# Mutating a minibinder against a bacterial toxin

The target is the toxin component of a bacterial toxin-antitoxin system.

Target sequence: MKYFDWSKEKNEKLKKERGINFNDIVSILNNKQFLDVINNPSGKHSNQKVFVIGMNNYIYYVPFIEDKEKFFLKTIIPSRKATKRYLPKK

Starting binder sequence: MTPLERELDRLARRFAARFSPRQRRAFRRGVAELLRLYRRWRRRGGRDVDEFMAQLGEVALSFERQGEADVALALVYLIEVIDAAQ

Predicted structure:
Amino acid sequence: MKYFDWSKEKNEKLKKERGINFNDIVSILNNKQFLDVINNPSGKHSNQKVFVIGMNNYIYYVPFIEDKEKFFLKTIIPSRKATKRYLPKK
Amino acid sequence: MTPLERELDRLARRFAARFSPRQRRAFRRGVAELLRLYRRWRRRGGRDVDEFMAQLGEVALSFERQGEADVALALVYLIEVIDAAQ
């Protein structure tokens, strides 16, 4: 199974400025509890894909690059509108 | 225009070239909204990055929920570029 990686500097900035970081995301990804993966069907811009993550009633986009060995997580983009009242539920 | 805005314009043109006319109209609306939010955030001193990034994410999510997944993906790419420039 491929491992997850990221910039340490970016992770610290996310922790300080946004209160969430890649370590929080990895638990969800390792358990395959993400909501979706957005692929680039046109193939226009290579290997970047996006995990769609539901956590703490929030939706997050996590752009990443995949190679043979790893998923390199680039950032965590929150969305307020989808995290409160509009999360898909039963 | 700032150097970031020029880069965003260049990248947006590359995405738009491969969209259908309908997708291109939707994409242009999304790009305009990202730029509006970015310019406003800069005028306010570039504070509250978390709120700013959430506003950008909401733009992409709105297109995804409308069934415009390809447009949403292109917008997420542009948002990542904005984020990387912080």

Every structure and outcome here is a computed prediction, with no laboratory measurement behind it.

## Helices 3 and 4 against the target's strands

The starting binder is the first template, the design on which mutations are made. Mutant 1 is F15→Y/Y77→F/E80→D. F15, in helix 1, has no steady contact with the target. In helix 4, Y77 rests against target Q48, while E80 lies against target P63 and K74 and forms a salt bridge with the lysine. The mutant is predicted to bind worse. It cannot be placed on the target with confidence, so its contacts are unknown. One possible cause is reach, since aspartate keeps glutamate's charge but is a methylene shorter.

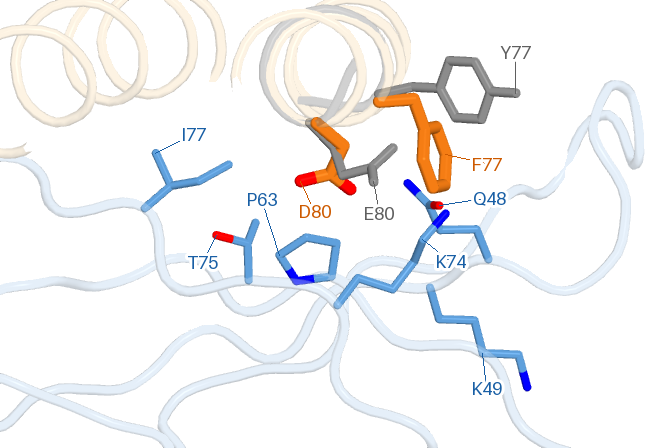
E80→D and Y77→F laid onto the template's pose near target Q48, P63 and K74, with old side chains gray, new ones orange and target residues blue. In every panel, a dashed line is a polar contact in that particular model; the text follows the consensus of the predictions, so the two can differ.

Mutant 2, F15→Y/D50→E/E64→D, changes the lengths of two acids in helix 3. D50 touches target R18, and E64 hydrogen bonds to target Y61 while sitting near the like charge of target D36. These mutations are expected to hurt. No reliable complex emerges to show which is responsible, but preserving charge is evidently not enough.

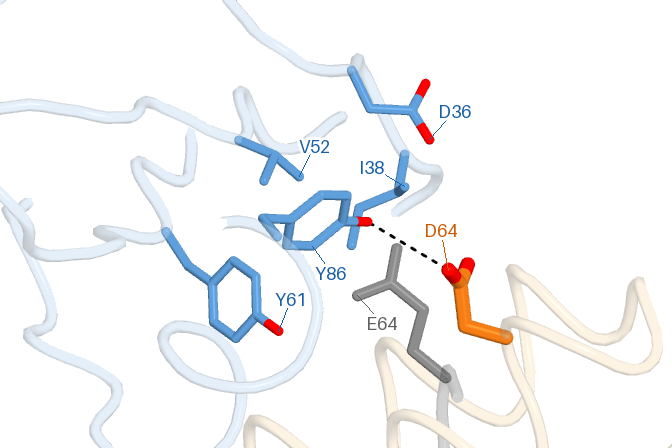
E64→D among target D36, I38 and Y61.

In mutant 3, R18→S/D50→A/G57→N, the binder's R18 starts against the similarly charged target K44, and D50 against the target's own R18. G57, in helix 3, grazes target Y61, I77, P78 and S79. Predicted binding is far worse, with no dependable pose. Glycine lets a helix approach another surface very closely, so asparagine may not fit, although the other mutations could contribute.

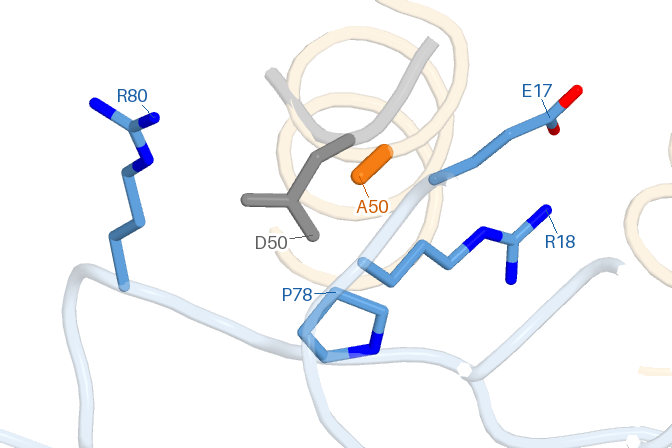
D50→A on the template's pose, near target E17, R18 and P78.

Mutant 4 is E51→D/G57→V/E64→I. E51 only brushes target R80, G57 faces target Y61 and I77 to S79, and E64 bonds to target Y61. The combination is expected to hurt badly, and its placement is uncertain. Branched valine probably crowds the space over position 57, and isoleucine's side chain cannot accept the tyrosine's hydrogen bond.

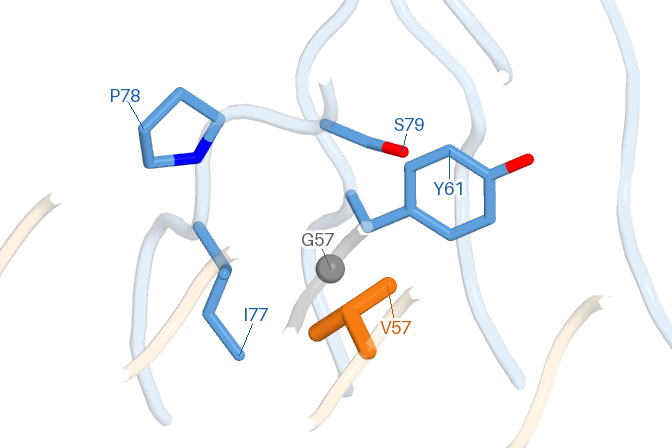
G57→V facing target Y61, I77, P78 and S79.

Mutant 5, E80→D/D83→E, exchanges the acids of helix 4. E80 pairs with target K74, while D83 forms salt bridges with target K10 and R18 and a hydrogen bond with target T75. This mutant is predicted to bind far worse and has no trustworthy pose. Its composition is unchanged, which suggests that the exact position of one or both carboxylates matters.

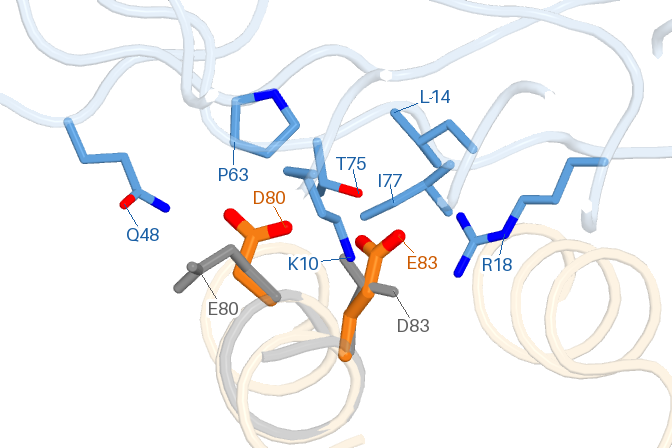
E80→D and D83→E on the template's pose, near target K10, R18, P63 and T75.

Mutant 6, F15→Y/G57→A/E80→D, alters the noncontacting F15, the glycine beside target P78 and the acid paired with target K74. Binding is expected to weaken, and the complex is again unresolved. Even a methyl group at 57 may be unwelcome, but mutant 1 shares the other two mutations and fares similarly, so alanine cannot be singled out.

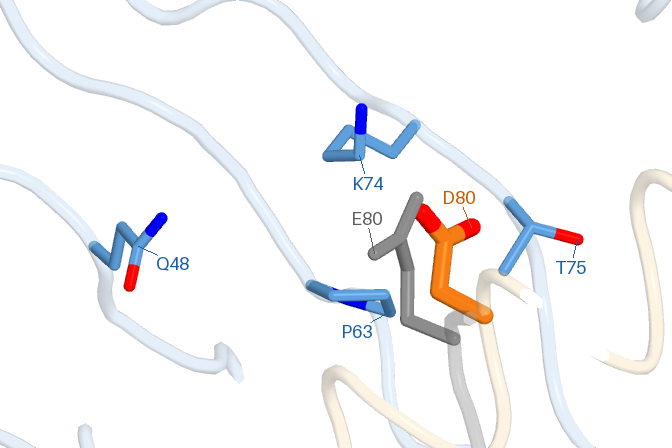
E80→D beside target Q48, P63, K74 and T75.

## The binder's C terminus and the start of helix 3

Mutant 7 is A16→E/E51→D/Q86→F. A16 makes no lasting target contact, E51 lightly touches target R80, and the terminal Q86 hydrogen bonds through its backbone to target K13. Predicted binding is about the same, so the template is kept. E16 remains out of contact, and F86 retains the backbone bond, which needs no particular side chain. D51 gains a salt bridge to target R80, while E64 and R65 newly reach target Y86 and T83, respectively. Added contacts therefore need not improve a prediction.

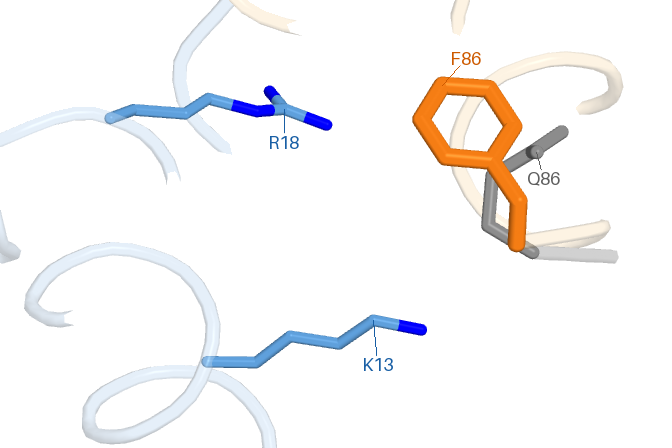
Q86→F near target K13 and R18.

Mutant 8, G57→R/D83→E, enlarges both the glycine facing target I77 to S79 and the aspartate held by target K10, R18 and T75. The pair is expected to hurt greatly, and no credible pose is found. Arginine could obstruct the approach of helix 3, and glutamate could overshoot the aspartate's partners.

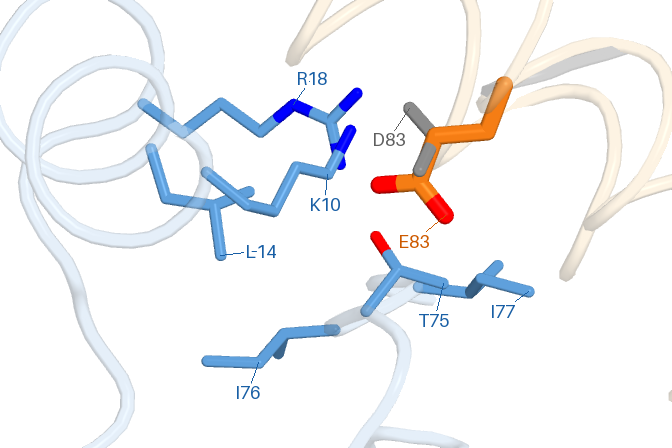
D83→E on the template's pose, among target K10, R18 and T75.

Mutant 9 is D50→E/M53→F/E80→D. D50 and M53 both lean on target R18, M53 also meets target P78, and E80 contacts target P63 and K74. The prediction is for worse binding, without a settled pose. A rigid ring may fit less easily than flexible methionine, though E80→D is again a suspect.

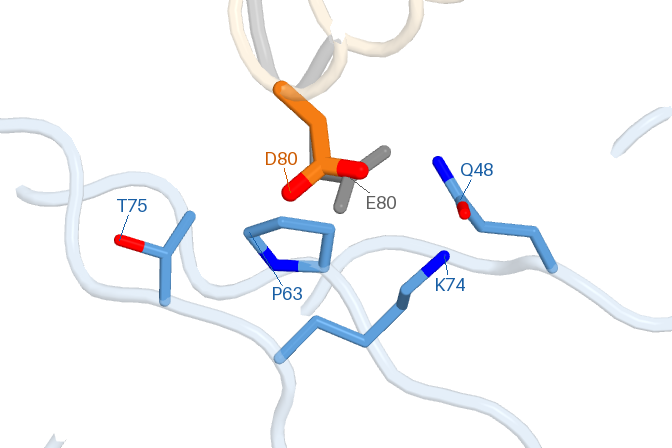
E80→D on the template's pose, beside target P63 and K74.

## Around target Y61, P63 and P78

Mutant 10 is L35→I/E64→D/D70→S. L35, in helix 2, has no steady target contact. E64 bonds to target Y61 close to target D36, and D70 skims target P41. The mutant is predicted to bind better and becomes the template, carrying all three mutations forward. I35 and S70 make no steady contact, and D64 only grazes target I38 and Y61. Drawing the acid back from target D36 may ease repulsion, but E64→D also appears in mutant 2, and the contacts do not clearly explain the gain.

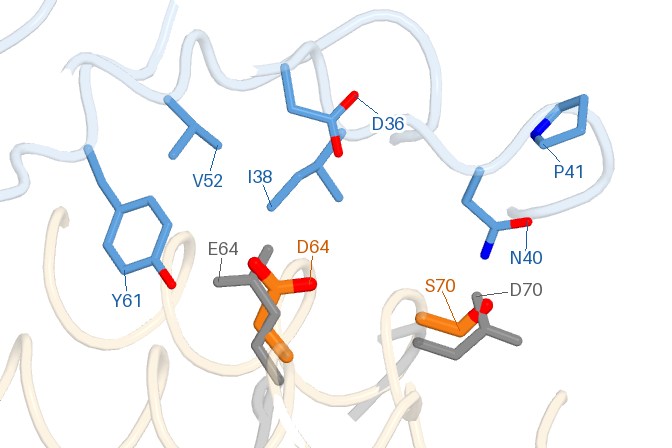
E64→D and D70→S near target D36, I38, P41 and Y61.

Mutant 11 applies Y77→F/E80→D to this template. Here Y77 touches target Q48 and hydrogen bonds to the backbone of target H45, while E80 keeps its salt bridge to target K74. A large loss of binding is predicted, and the binder has no assured placement. Removing the tyrosine hydroxyl and shortening the acid plausibly loosen neighboring turns of helix 4, though their effects cannot be separated.

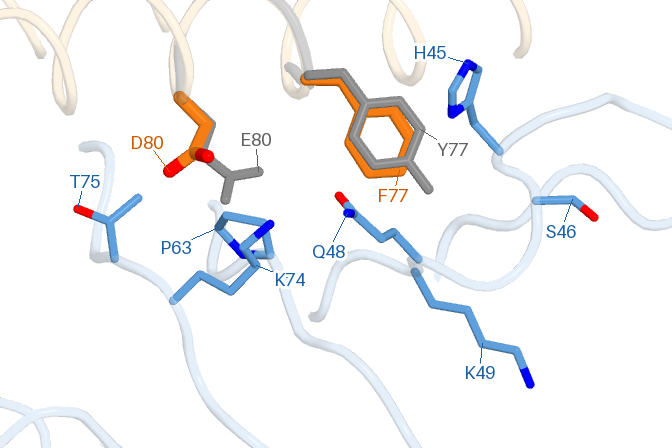
E80→D and Y77→F on the template's pose, near target H45, Q48 and K74.

Mutant 12, G57→E/Y77→F, changes the glycine near target Y61 and P78 along with the tyrosine bonded to target H45. It is expected to bind far worse, and gives no reliable complex. Glutamate would bring both bulk and charge into a close approach, perhaps compounding the loss of the hydroxyl.

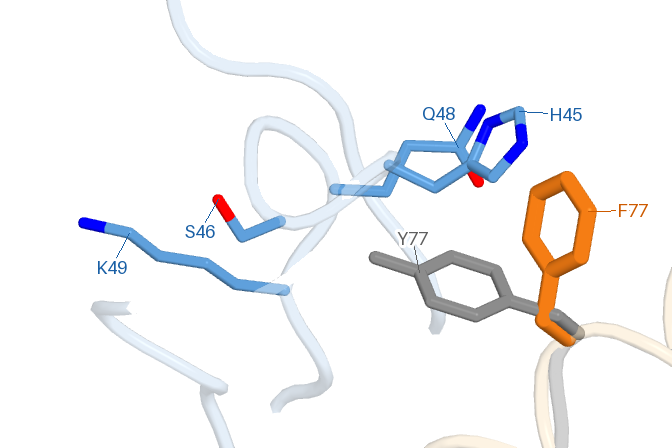
Y77→F on the template's pose, beside target H45, S46, Q48 and K49.

Mutant 13 is D50→Q/A54→M/E80→Q. D50 contacts target R18, A54 sits against target P78 and R80, and E80 meets target P63 and K74. These mutations are expected to help, and all three enter the template. Q50 stays against target R18, and M54 spans target Y58 and P78. Q80 gives up the salt bridge but keeps its packing and hydrogen bonds to target Q48. Methionine may add useful hydrophobic contact. Since glutamine is as long as glutamate, position 80 also seems to depend more on reach than on charge.

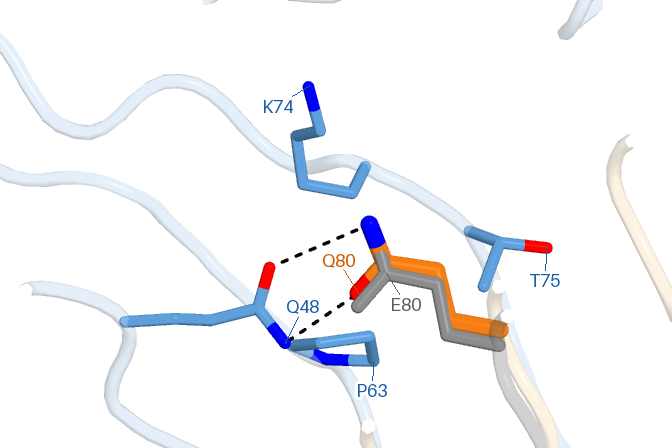
E80→Q among target Q48, P63, K74 and T75.

Mutant 14 is M54→F/D64→V/Q86→D. In the template, M54 covers target Y58 and P78, D64 now hydrogen bonds to target Y61, and the Q86 backbone bonds to target K13. Predicted binding is worse. F54 extends its contacts to target S79 and R80, and M53 reaches target I77, but E58 loses a salt bridge to target R80. V64 trades the hydrogen bond for contact with target Y86, and D86 keeps its backbone bond while bringing negative charge near target E17. The polar losses and repulsion probably outweigh the extra packing.

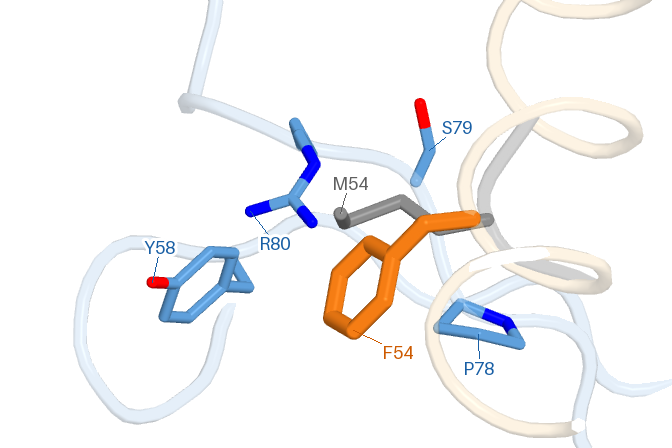
M54→F against target Y58, P78, S79 and R80.

Both mutations in mutant 15, A60→D/D64→F, face target Y61, which A60 brushes and D64 hydrogen bonds. They are expected to hurt severely, leaving the pose undetermined. A carboxylate at 60 may be costly to bury, while phenylalanine at 64 adds bulk and removes a hydrogen bond acceptor.

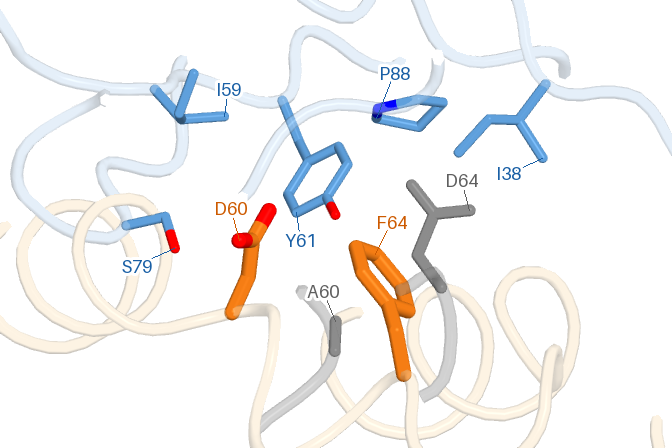
D64→F and A60→D on the template's pose, near target I38, I59 and Y61.

Mutant 16, M54→A/G57→A/Q80→E, restores two starting residues and adds a methyl group at 57. M54 lies on target Y58 and P78, G57 skims target I77 to S79, and Q80 bonds to target Q48. The mutant is predicted to bind much worse, with no convincing pose. Glutamate at 80 is accommodated in earlier templates, so lost methionine packing and crowding at 57 are the likelier causes.

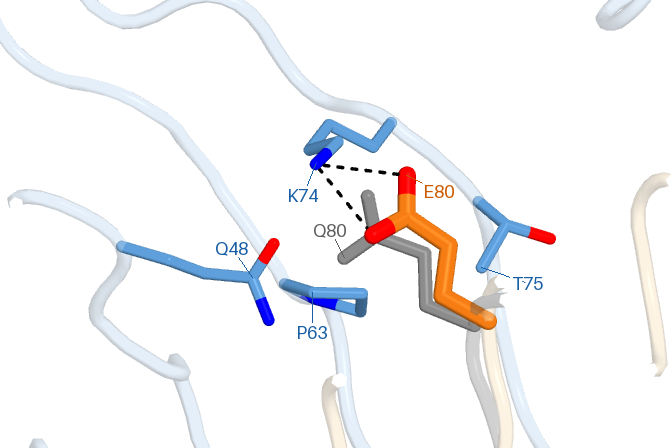
Q80→E near target Q48, P63, K74 and T75.

Mutant 17, Q50→W/G57→F, puts aromatic rings where Q50 touches target R18 and G57 approaches target Y61 and P78. Expected binding falls sharply, and the complex cannot be modelled confidently. Tryptophan's share is unknown, but a clash at 57 would agree with every other replacement of that glycine.

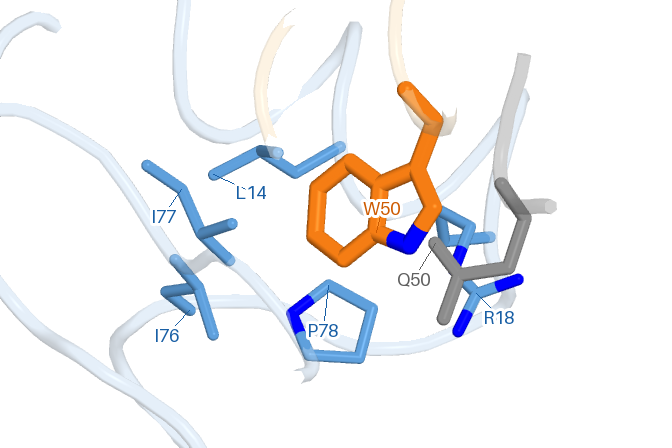
Q50→W near target L14, R18, I77 and P78.

## The helix 1 edge and the charged contacts

Mutant 18 is R18→L/Q80→E. The binder's R18 rests on target H45, and Q80 bonds to target Q48 while touching target P63 and K74. This mutant is predicted to bind far better and becomes the template. L18 only grazes target N40, and E80 fits against target P63, K74 and T75 without a clear salt bridge. Elsewhere, Y77 gains contact with target V50 and a hydrogen bond to the backbone of target K49, D64 settles against target Y61, and M53 leaves target R18. Removing an arginine that began near target K44 may let helix 4 seat better, although neither mutation is tested alone.

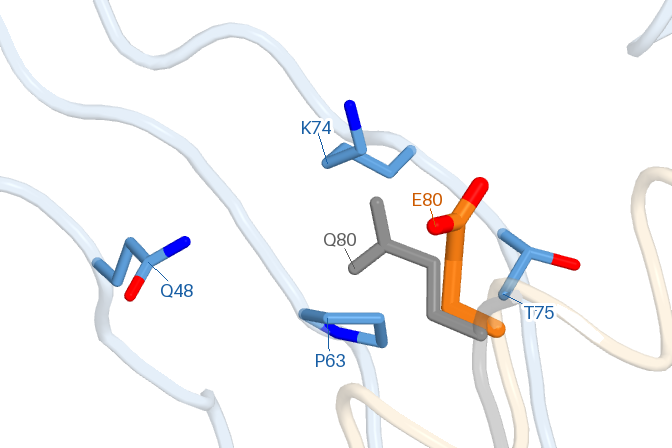
Q80→E beside target Q48, P63, K74 and T75.

Mutant 19 is M53→S/E58→Q/D83→E. M53 lies against target P78, E58 forms a salt bridge with target R80, and D83 engages target K10, R18 and T75. The mutations are expected to hurt greatly, so the template stands. No dependable pose remains to apportion the loss among reduced packing, a neutralized charge and a lengthened acid, but every mutant containing D83→E shows a large predicted drop.

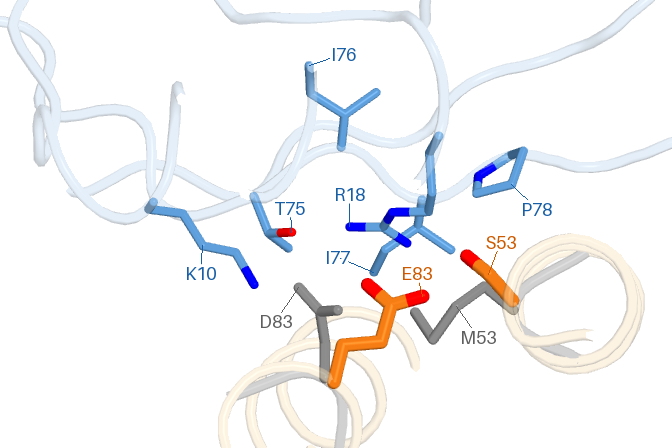
D83→E and M53→S on the template's pose, near target K10, R18, T75 and P78.

## The whole interface

The best design is mutant 18, which is predicted to bind far better than the start and has a confidently modelled interface. It carries R18→L/L35→I/D50→Q/A54→M/E64→D/D70→S, with position 80 back at its original glutamate.

Final binder sequence: MTPLERELDRLARRFAALFSPRQRRAFRRGVAELIRLYRRWRRRGGRDVQEFMMQLGEVALSFDRQGEASVALALVYLIEVIDAAQ

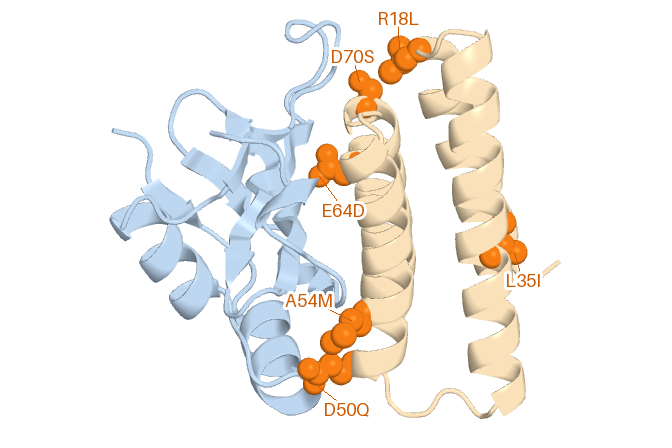
The final complex, with the target pale blue, the binder pale orange and side chains that differ from the start shown as orange spheres.

The predictions favor a binder that lays helices 3 and 4 across the target's strands. On helix 3, they favor glycine at 57, flanked by aliphatic and flexible hydrophobic side chains: M53 and M54 over target P78, and L61 against target I59 and Y61. An acid at 58 pairs with target R80, and a short hydrogen bond acceptor at 64 meets target Y61.

On helix 4, the nonpolar L73, V76 and I79 cover a surface that includes target I38, V50, Y61 and I77. Tyrosine at 77 supplies both packing and hydrogen bonds to the target backbone. Position 80 suits a side chain as long as glutamate or glutamine, whereas 83 suits the shorter aspartate, between target K10 and R18. At the helix 1 edge, the best design has leucine rather than arginine at binder position 18.

The predictions disfavor every side chain tried in place of G57, as well as aspartate at 80, glutamate at 83, phenylalanine at 77 and hydrophobic residues at 64. Because the mutations always come in combination, each of these preferences is inferred from a recurring pattern.